Shaping a nanobody against ParE

A phenylalanine, followed at once by a second, lies in a loop of the plasmid stabilization system protein ParE from Verrucomicrobiales. That loop is part of the site considered here, together with a helix and nearby strands and loops. The binder is a nanobody, numbered sequentially along its chain. All structures are computed, and each statement about binding is a prediction from a modeled interface, not a measurement.

The target sequence is: MSSFELTYLADQDLEGIALYTLERWDEDQADKYLSAFDTHFEEIAEGYLHTRSFFKHRDDVRFSKCQKHVVFHLVREDEPPLILAVFHESMELMSRLKNRLEELD

The starting nanobody is: QVKLEESGGGLVQAGGSLRLSCAASGSTSNILPMGWFRQAPGKEREFVADIYMVNGSTYYADSVKGRFTIYRDNYKNTVYLQMNSLKPEDTAVYYCNAEGLLDGREYWGQGTQVTVSS

This is the structural model for those sequences.
């Protein structure tokens, strides 16, 4: 059983980040940046990471910052946390989140 | 920084209606919810309603459900509170509130007085 899971779109987010970083940075810098996401997701799953609730009225959709990116995840009963999105902090986060949040139902 | 400007308060007879507005300016692109709290003299500030700018989800205090309606205009970064069937117990200063995603700060307007006469 995996300690966390990613949606298809969250996996696509990471692929885009990988392409961007490998084109612009040396391989060592890119590897460190990308590896930090795996560590971050493990920390979410283990409960060691301080995260913030996205909605005031429910606490299962949560977010946290990893380097220059914001990670959104869903806490699920009896299942691993689900990574919903990994967006660069400079993006228009609210417009990008709209479709991702609609898929939670 | 985000600035919030309320308008629309005033004096109205019981059973009447008012519409409050709250316009956000400044660094508004990552505001999570906008909404309203109110405070009557000698009482604690209480939640009234809010709306999430991302998807339009609304939430209301039980005391106002069915009488108040919150809605948004994302183009203007403005939230409205339509208050119908007003009662004297709705008399309070109404404060606009917003929360920023990235900075984690709450922003408050200066308040607008709503007075409902019997």

Each variant is made from the best design so far, called the reference, and compared with it. Mutations are always in the nanobody.

The first variant has aspartate in place of Gly56, in CDR2. The starting design has no reliable docked structure, so the glycine has no known contacts. Predicted affinity is higher, and this variant becomes the reference. Asp56 makes no lasting contact with ParE, so contacts do not explain the gain.

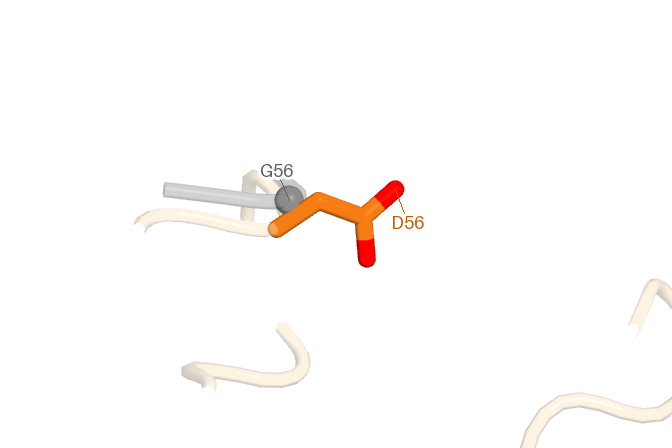
Aspartate in place of Gly56, with no target residue near enough to draw; close-ups show the old side chain in gray, the new in orange and target residues in blue. These views use one predicted model apiece and draw its polar contacts as dashes; a bond that most other predictions lack is treated as absent in the text.

Next comes alanine in place of Tyr59, a CDR2 residue that rests against ParE's His57. The mutation is predicted to be very harmful, and the complex can no longer be placed with confidence. A methyl group probably cannot replace the ring's contact with the histidine.

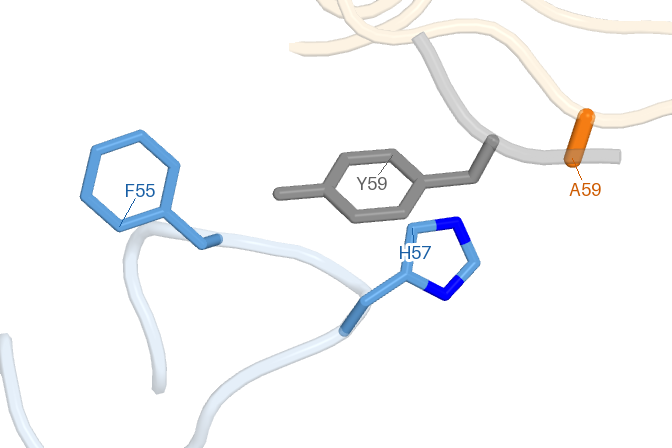
Alanine in place of Tyr59, with the target's Phe55 and His57.

Arginine in place of Tyr59 offers the same histidine a long, charged neighbor. This variant is expected to be a much weaker binder. Its docking is uncertain, and length alone seems no substitute for tyrosine.

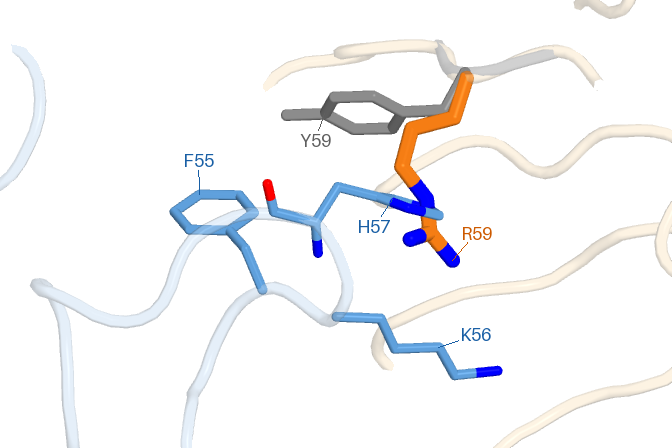
Arginine in place of Tyr59, overlaid on the reference's pose, with the target's Phe55, Lys56 and His57.

One variant combines histidine in place of Tyr52 with phenylalanine in place of Tyr59. Tyr52, also in CDR2, lies against ParE's Phe55 and hydrogen-bonds to the backbone of its Lys56, while Tyr59 meets His57. Predicted affinity is far lower, with no dependable structure. This variant alone cannot divide the loss between the two mutations.

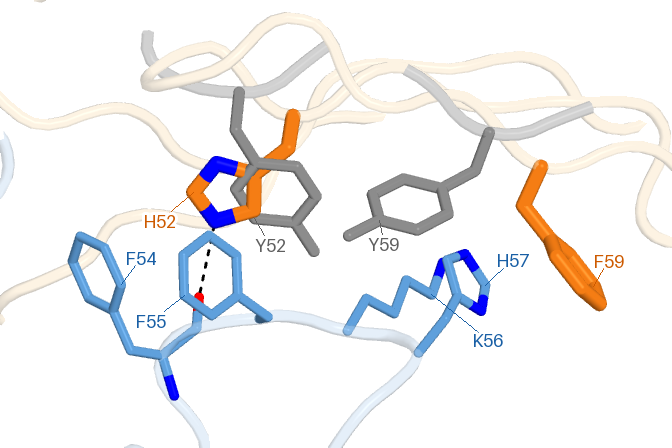
Histidine in place of Tyr52 and phenylalanine in place of Tyr59, with the target's Phe54, Phe55, Lys56 and His57.

Leucine in place of Asn55 changes a CDR2 residue that only grazes ParE's Phe55. The mutation is predicted to be harmful. The leucine reaches the target's Leu101 and the nanobody's Tyr52 gains contact with Lys56, but the nanobody's Val54 loses the target's Leu97. The new packing may come at the expense of a better fit next door.

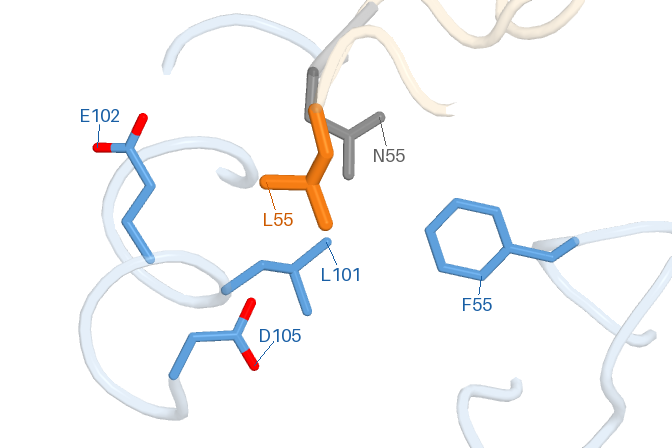
Leucine in place of Asn55, with the target's Phe55, Leu101, Glu102 and Asp105.

Isoleucine in place of Val54 adds one carbon to a CDR2 side chain nestled among ParE's Phe54, Phe55, Met94, Leu97, Lys98 and Leu101. A weaker binder is expected. Isoleucine keeps all these partners except Leu101, suggesting that the hydrophobic pocket between loop and helix is already well filled by valine.

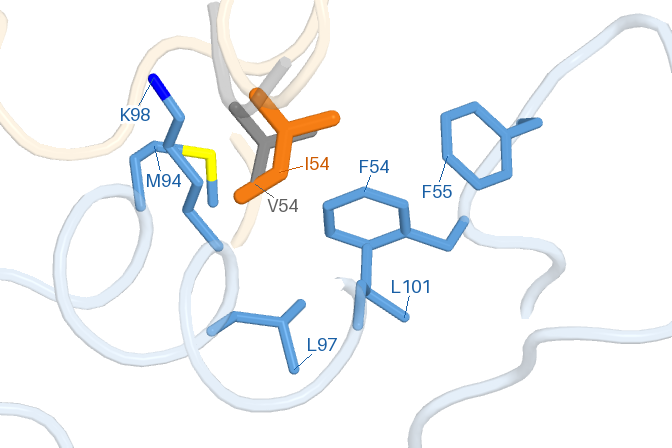
Isoleucine in place of Val54, with the target's Phe54, Phe55, Met94, Leu97, Lys98 and Leu101.

In CDR3, lysine in place of Gly104 puts a side chain where the nanobody just brushes ParE's Arg52. Predicted affinity is lower, and the binding orientation becomes unclear. Repulsion from the arginine, or the loss of glycine's backbone freedom, could be responsible.

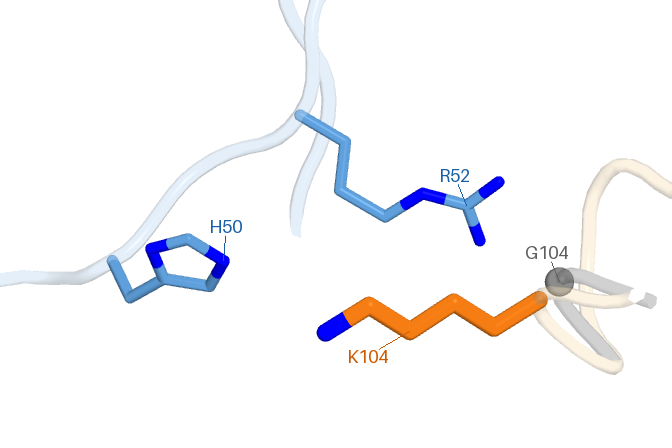
Lysine in place of Gly104, with the target's His50 and Arg52.

Tryptophan in place of Tyr52 enlarges the ring that meets ParE's Phe55 and bonds to the Lys56 backbone. The mutation is predicted to be strongly harmful. No trustworthy complex emerges, perhaps because an indole cannot present a hydrogen bond donor where tyrosine does.

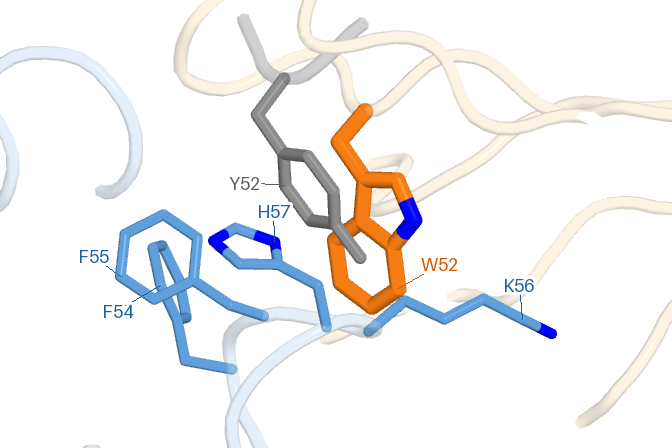
Tryptophan in place of Tyr52, with the target's Phe54, Phe55, Lys56 and His57.

Histidine in place of Tyr52, now on its own, sets a smaller polar ring by the same two target residues. This variant is expected to be a far weaker binder, and its placement is unresolved. The mutation thus suffices for a large loss, plausibly because histidine is too short to reach the backbone.

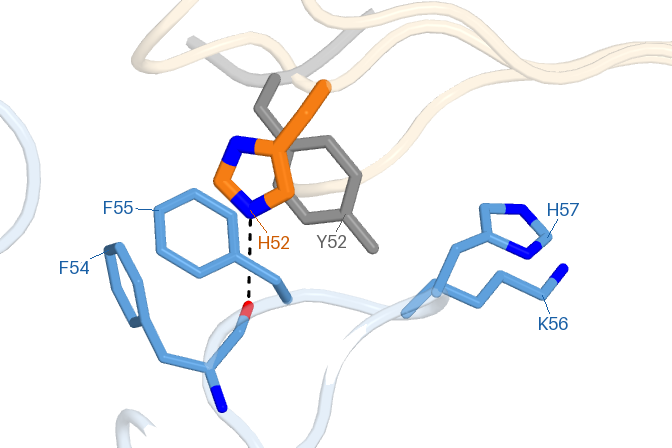
Histidine in place of Tyr52, with the target's Phe54, Phe55, Lys56 and His57.

Phenylalanine in place of Asp50 replaces a CDR2 residue that touches and hydrogen-bonds to ParE's His57. The mutation is predicted to be harmless but no real help, so the reference stays. The new ring lies on the target's Lys56, which also gains a salt bridge to the nanobody's Glu99. The nanobody's Phe47 loses His57, and its Leu101 trades the target's Leu93 for Phe72. Gains and losses appear to cancel.

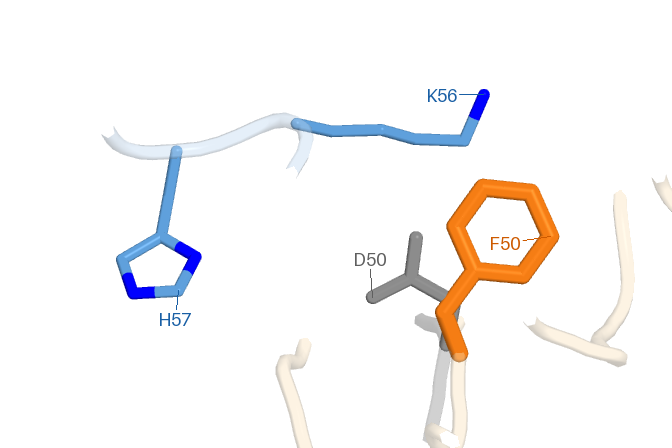
Phenylalanine in place of Asp50, with the target's Lys56 and His57.

Aspartate in place of Leu102 changes a CDR3 side chain that leans on ParE's Glu89 and Leu93. Predicted affinity is much lower, and the model settles on no firm arrangement. The carboxylate probably both forfeits nonpolar contact and repels the glutamate.

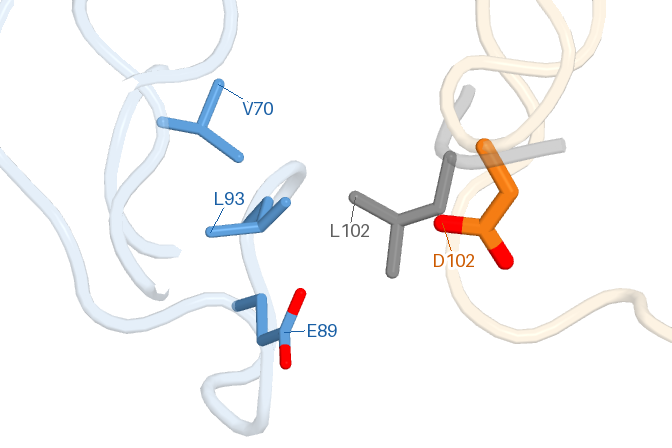
Aspartate in place of Leu102, with the target's Val70, Glu89 and Leu93.

Phenylalanine in place of Tyr52 removes only the hydroxyl from the residue facing ParE's Phe55 and Lys56. The mutation is predicted to be very harmful, leaving the docking in doubt. Taken with tryptophan and histidine, this points to a precisely placed hydrogen bond to the target's backbone.

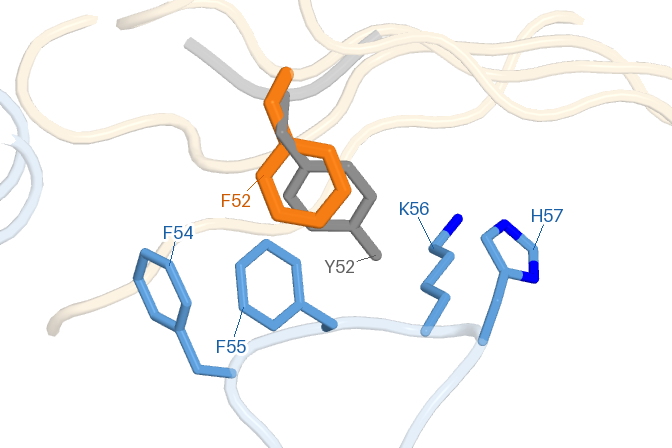
Phenylalanine in place of Tyr52, with the target's Phe54, Phe55, Lys56 and His57.

Another variant has glutamate in place of Val54 and tryptophan in place of Glu99. The valine fills the hydrophobic pocket, and Glu99, in CDR3, forms a salt bridge with ParE's Arg52. A much weaker binder is expected, and no reliable complex is found. Burying a charge or breaking the bridge could each be costly, but the effects are not separated here.

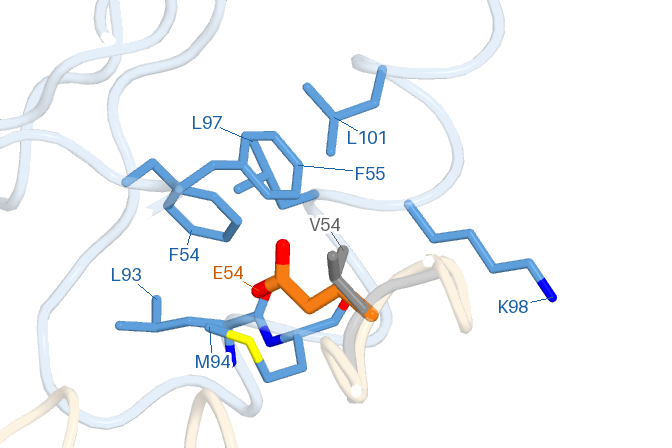
Glutamate in place of Val54, from the double variant overlaid on the reference's pose, with the target's Phe54, Phe55, Leu93, Met94, Leu97, Lys98 and Leu101.

Leucine in place of Tyr59 presents an aliphatic side chain to ParE's His57. Predicted affinity is lower, though the drop is smaller than with alanine or arginine. The structure is uncertain, but nonpolar bulk may replace part of what tyrosine supplies.

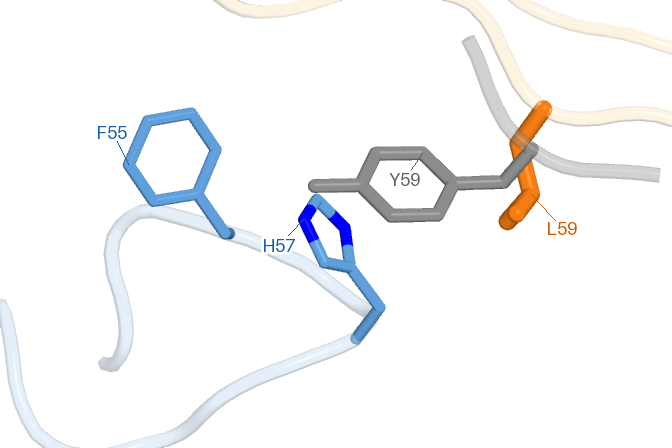
Leucine in place of Tyr59, with the target's Phe55 and His57.

Aspartate in place of Val54 puts a short, charged side chain in the pocket between ParE's loop and helix. The mutation is predicted to be severely harmful, and no convincing docking remains. Stripping water from a carboxylate among nonpolar residues is the likely cost, as it may be for glutamate.

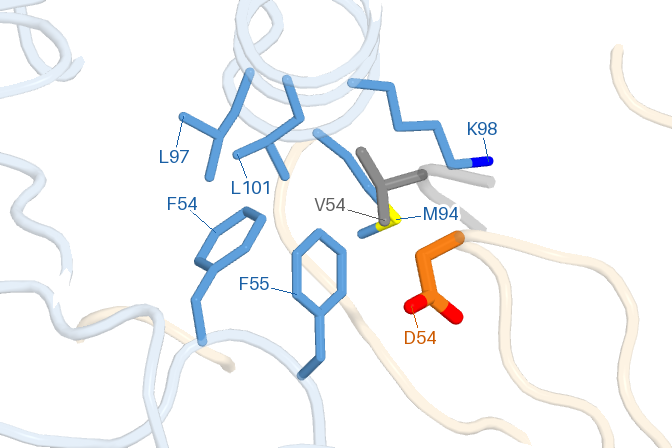
Aspartate in place of Val54, with the target's Phe54, Phe55, Met94, Leu97, Lys98 and Leu101.

In CDR1, lysine in place of Leu32 changes a residue packed against ParE's Phe54 and Met94. Predicted affinity is far higher, and this variant becomes the reference. Lys32 gives up Met94 but keeps Phe54 and hydrogen-bonds to the backbone of the target's Ser53 and Phe54. The nanobody's Tyr52 also gains contact with Phe54. Lysine can lay its carbon chain on a ring while its amine reaches backbone carbonyls, which apparently outweighs the like charge of the target's nearby Arg52.

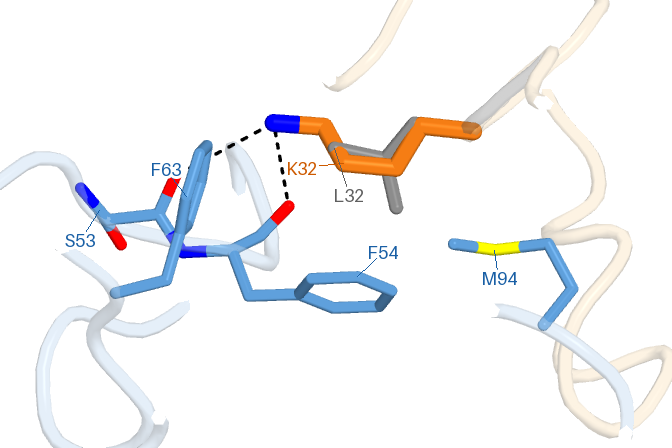
Lysine in place of Leu32, with the target's Ser53, Phe54, Phe63 and Met94.

A CDR3 variant has valine in place of Gly100 and isoleucine in place of Leu101. The glycine has no persistent contact. The leucine touches ParE's Phe54, Phe63, Leu93 and Met94, and its backbone hydrogen-bonds to Arg52. The pair is predicted to be helpful and joins Asp56 and Lys32 in the reference. Val100 has no stable partner either, while Ile101 exchanges Leu93 for Phe72 and keeps the rest. The nanobody's Asn30 gains a hydrogen bond to the target's Met91 backbone, its Leu102 reaches Val70, and its Lys32 is no longer close to Arg52. The loop may be better seated, though neither mutation can be credited alone.

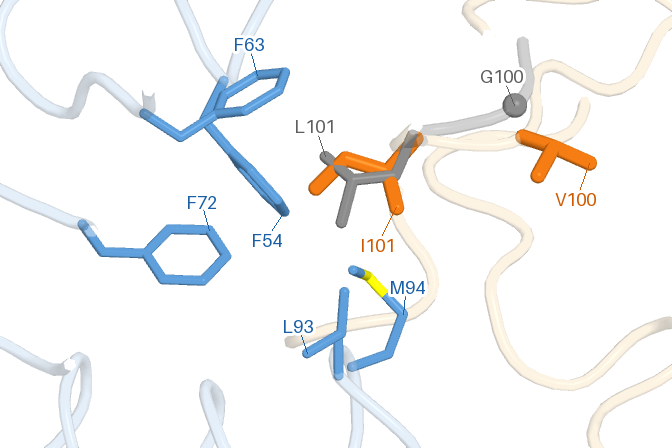
Isoleucine in place of Leu101 and valine in place of Gly100, with the target's Phe54, Phe63, Phe72, Leu93 and Met94.

Phenylalanine in place of Tyr59, this time alone, removes the hydroxyl from the ring on ParE's His57. The variant is expected to be a much weaker binder. The ring still touches His57, but the nanobody's Asp50 loses its hydrogen bond to that residue. The hydroxyl may help organize the contacts around the histidine.

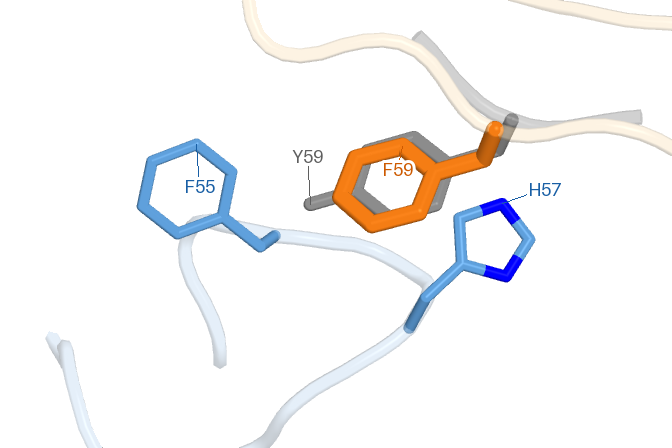
Phenylalanine in place of Tyr59, with the target's Phe55 and His57.

Lysine in place of Tyr59 sets a flexible chain beside the target's His57. Predicted affinity is far lower. Lysine touches the histidine, but the nanobody's Phe47 no longer does, and the hydrogen bond from its Asp50 is lost. Tyrosine seems to support this cluster as no tested substitute can.

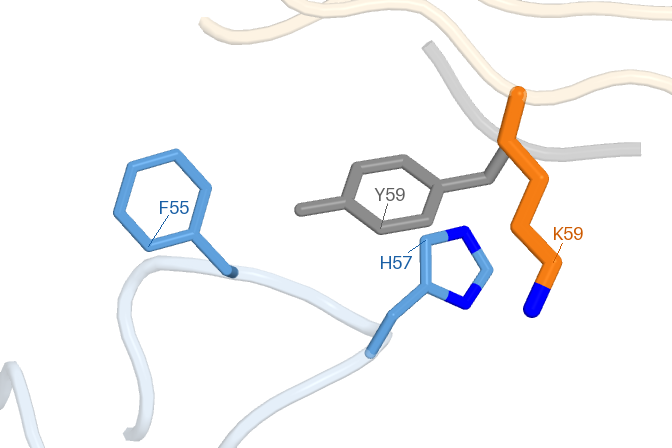
Lysine in place of Tyr59, with the target's Phe55 and His57.

The best design carries Lys32, Asp56, Val100 and Ile101. It has a confidently modeled interface and far higher predicted affinity than the start.

Its sequence is: QVKLEESGGGLVQAGGSLRLSCAASGSTSNIKPMGWFRQAPGKEREFVADIYMVNDSTYYADSVKGRFTIYRDNYKNTVYLQMNSLKPEDTAVYYCNAEVILDGREYWGQGTQVTVSS

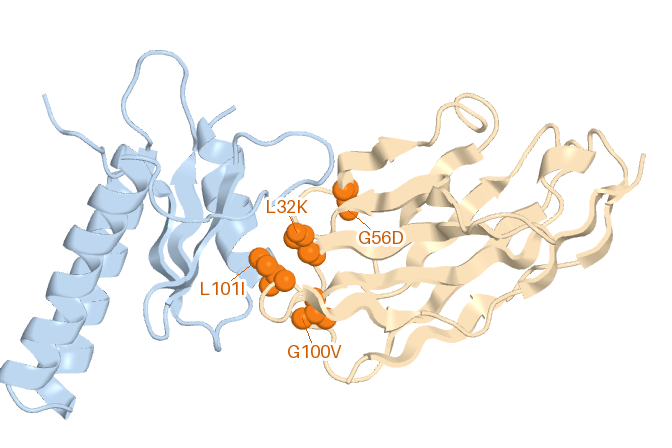
The final complex, with ParE in pale blue, the nanobody in pale orange and side chains that differ from the start as orange spheres.

The predictions favor a binder that grips the backbone of ParE's Arg52 to His57 loop while covering the nonpolar surface beside it. On the nanobody, that means lysine at 32 and tyrosine at 52 for backbone hydrogen bonds, and tyrosine at 59 against the target's His57. Valine suits position 54, in the pocket between loop and helix. Isoleucine at 101, tested only alongside Val100, covers the target's Phe54, Phe63, Phe72 and Met94, and leucine at 102 covers its Val70 and Leu93. Aspartate at 56 is favored without any lasting contact. The nanobody's Glu99 and Asp50 pair with the target's Arg52 and Lys56, although position 50 tolerated phenylalanine in an earlier reference. The predictions disfavor replacing either tyrosine, even with phenylalanine, as well as negative charge at 54 or 102, extra nonpolar bulk at 54 or 55, and lysine at 104.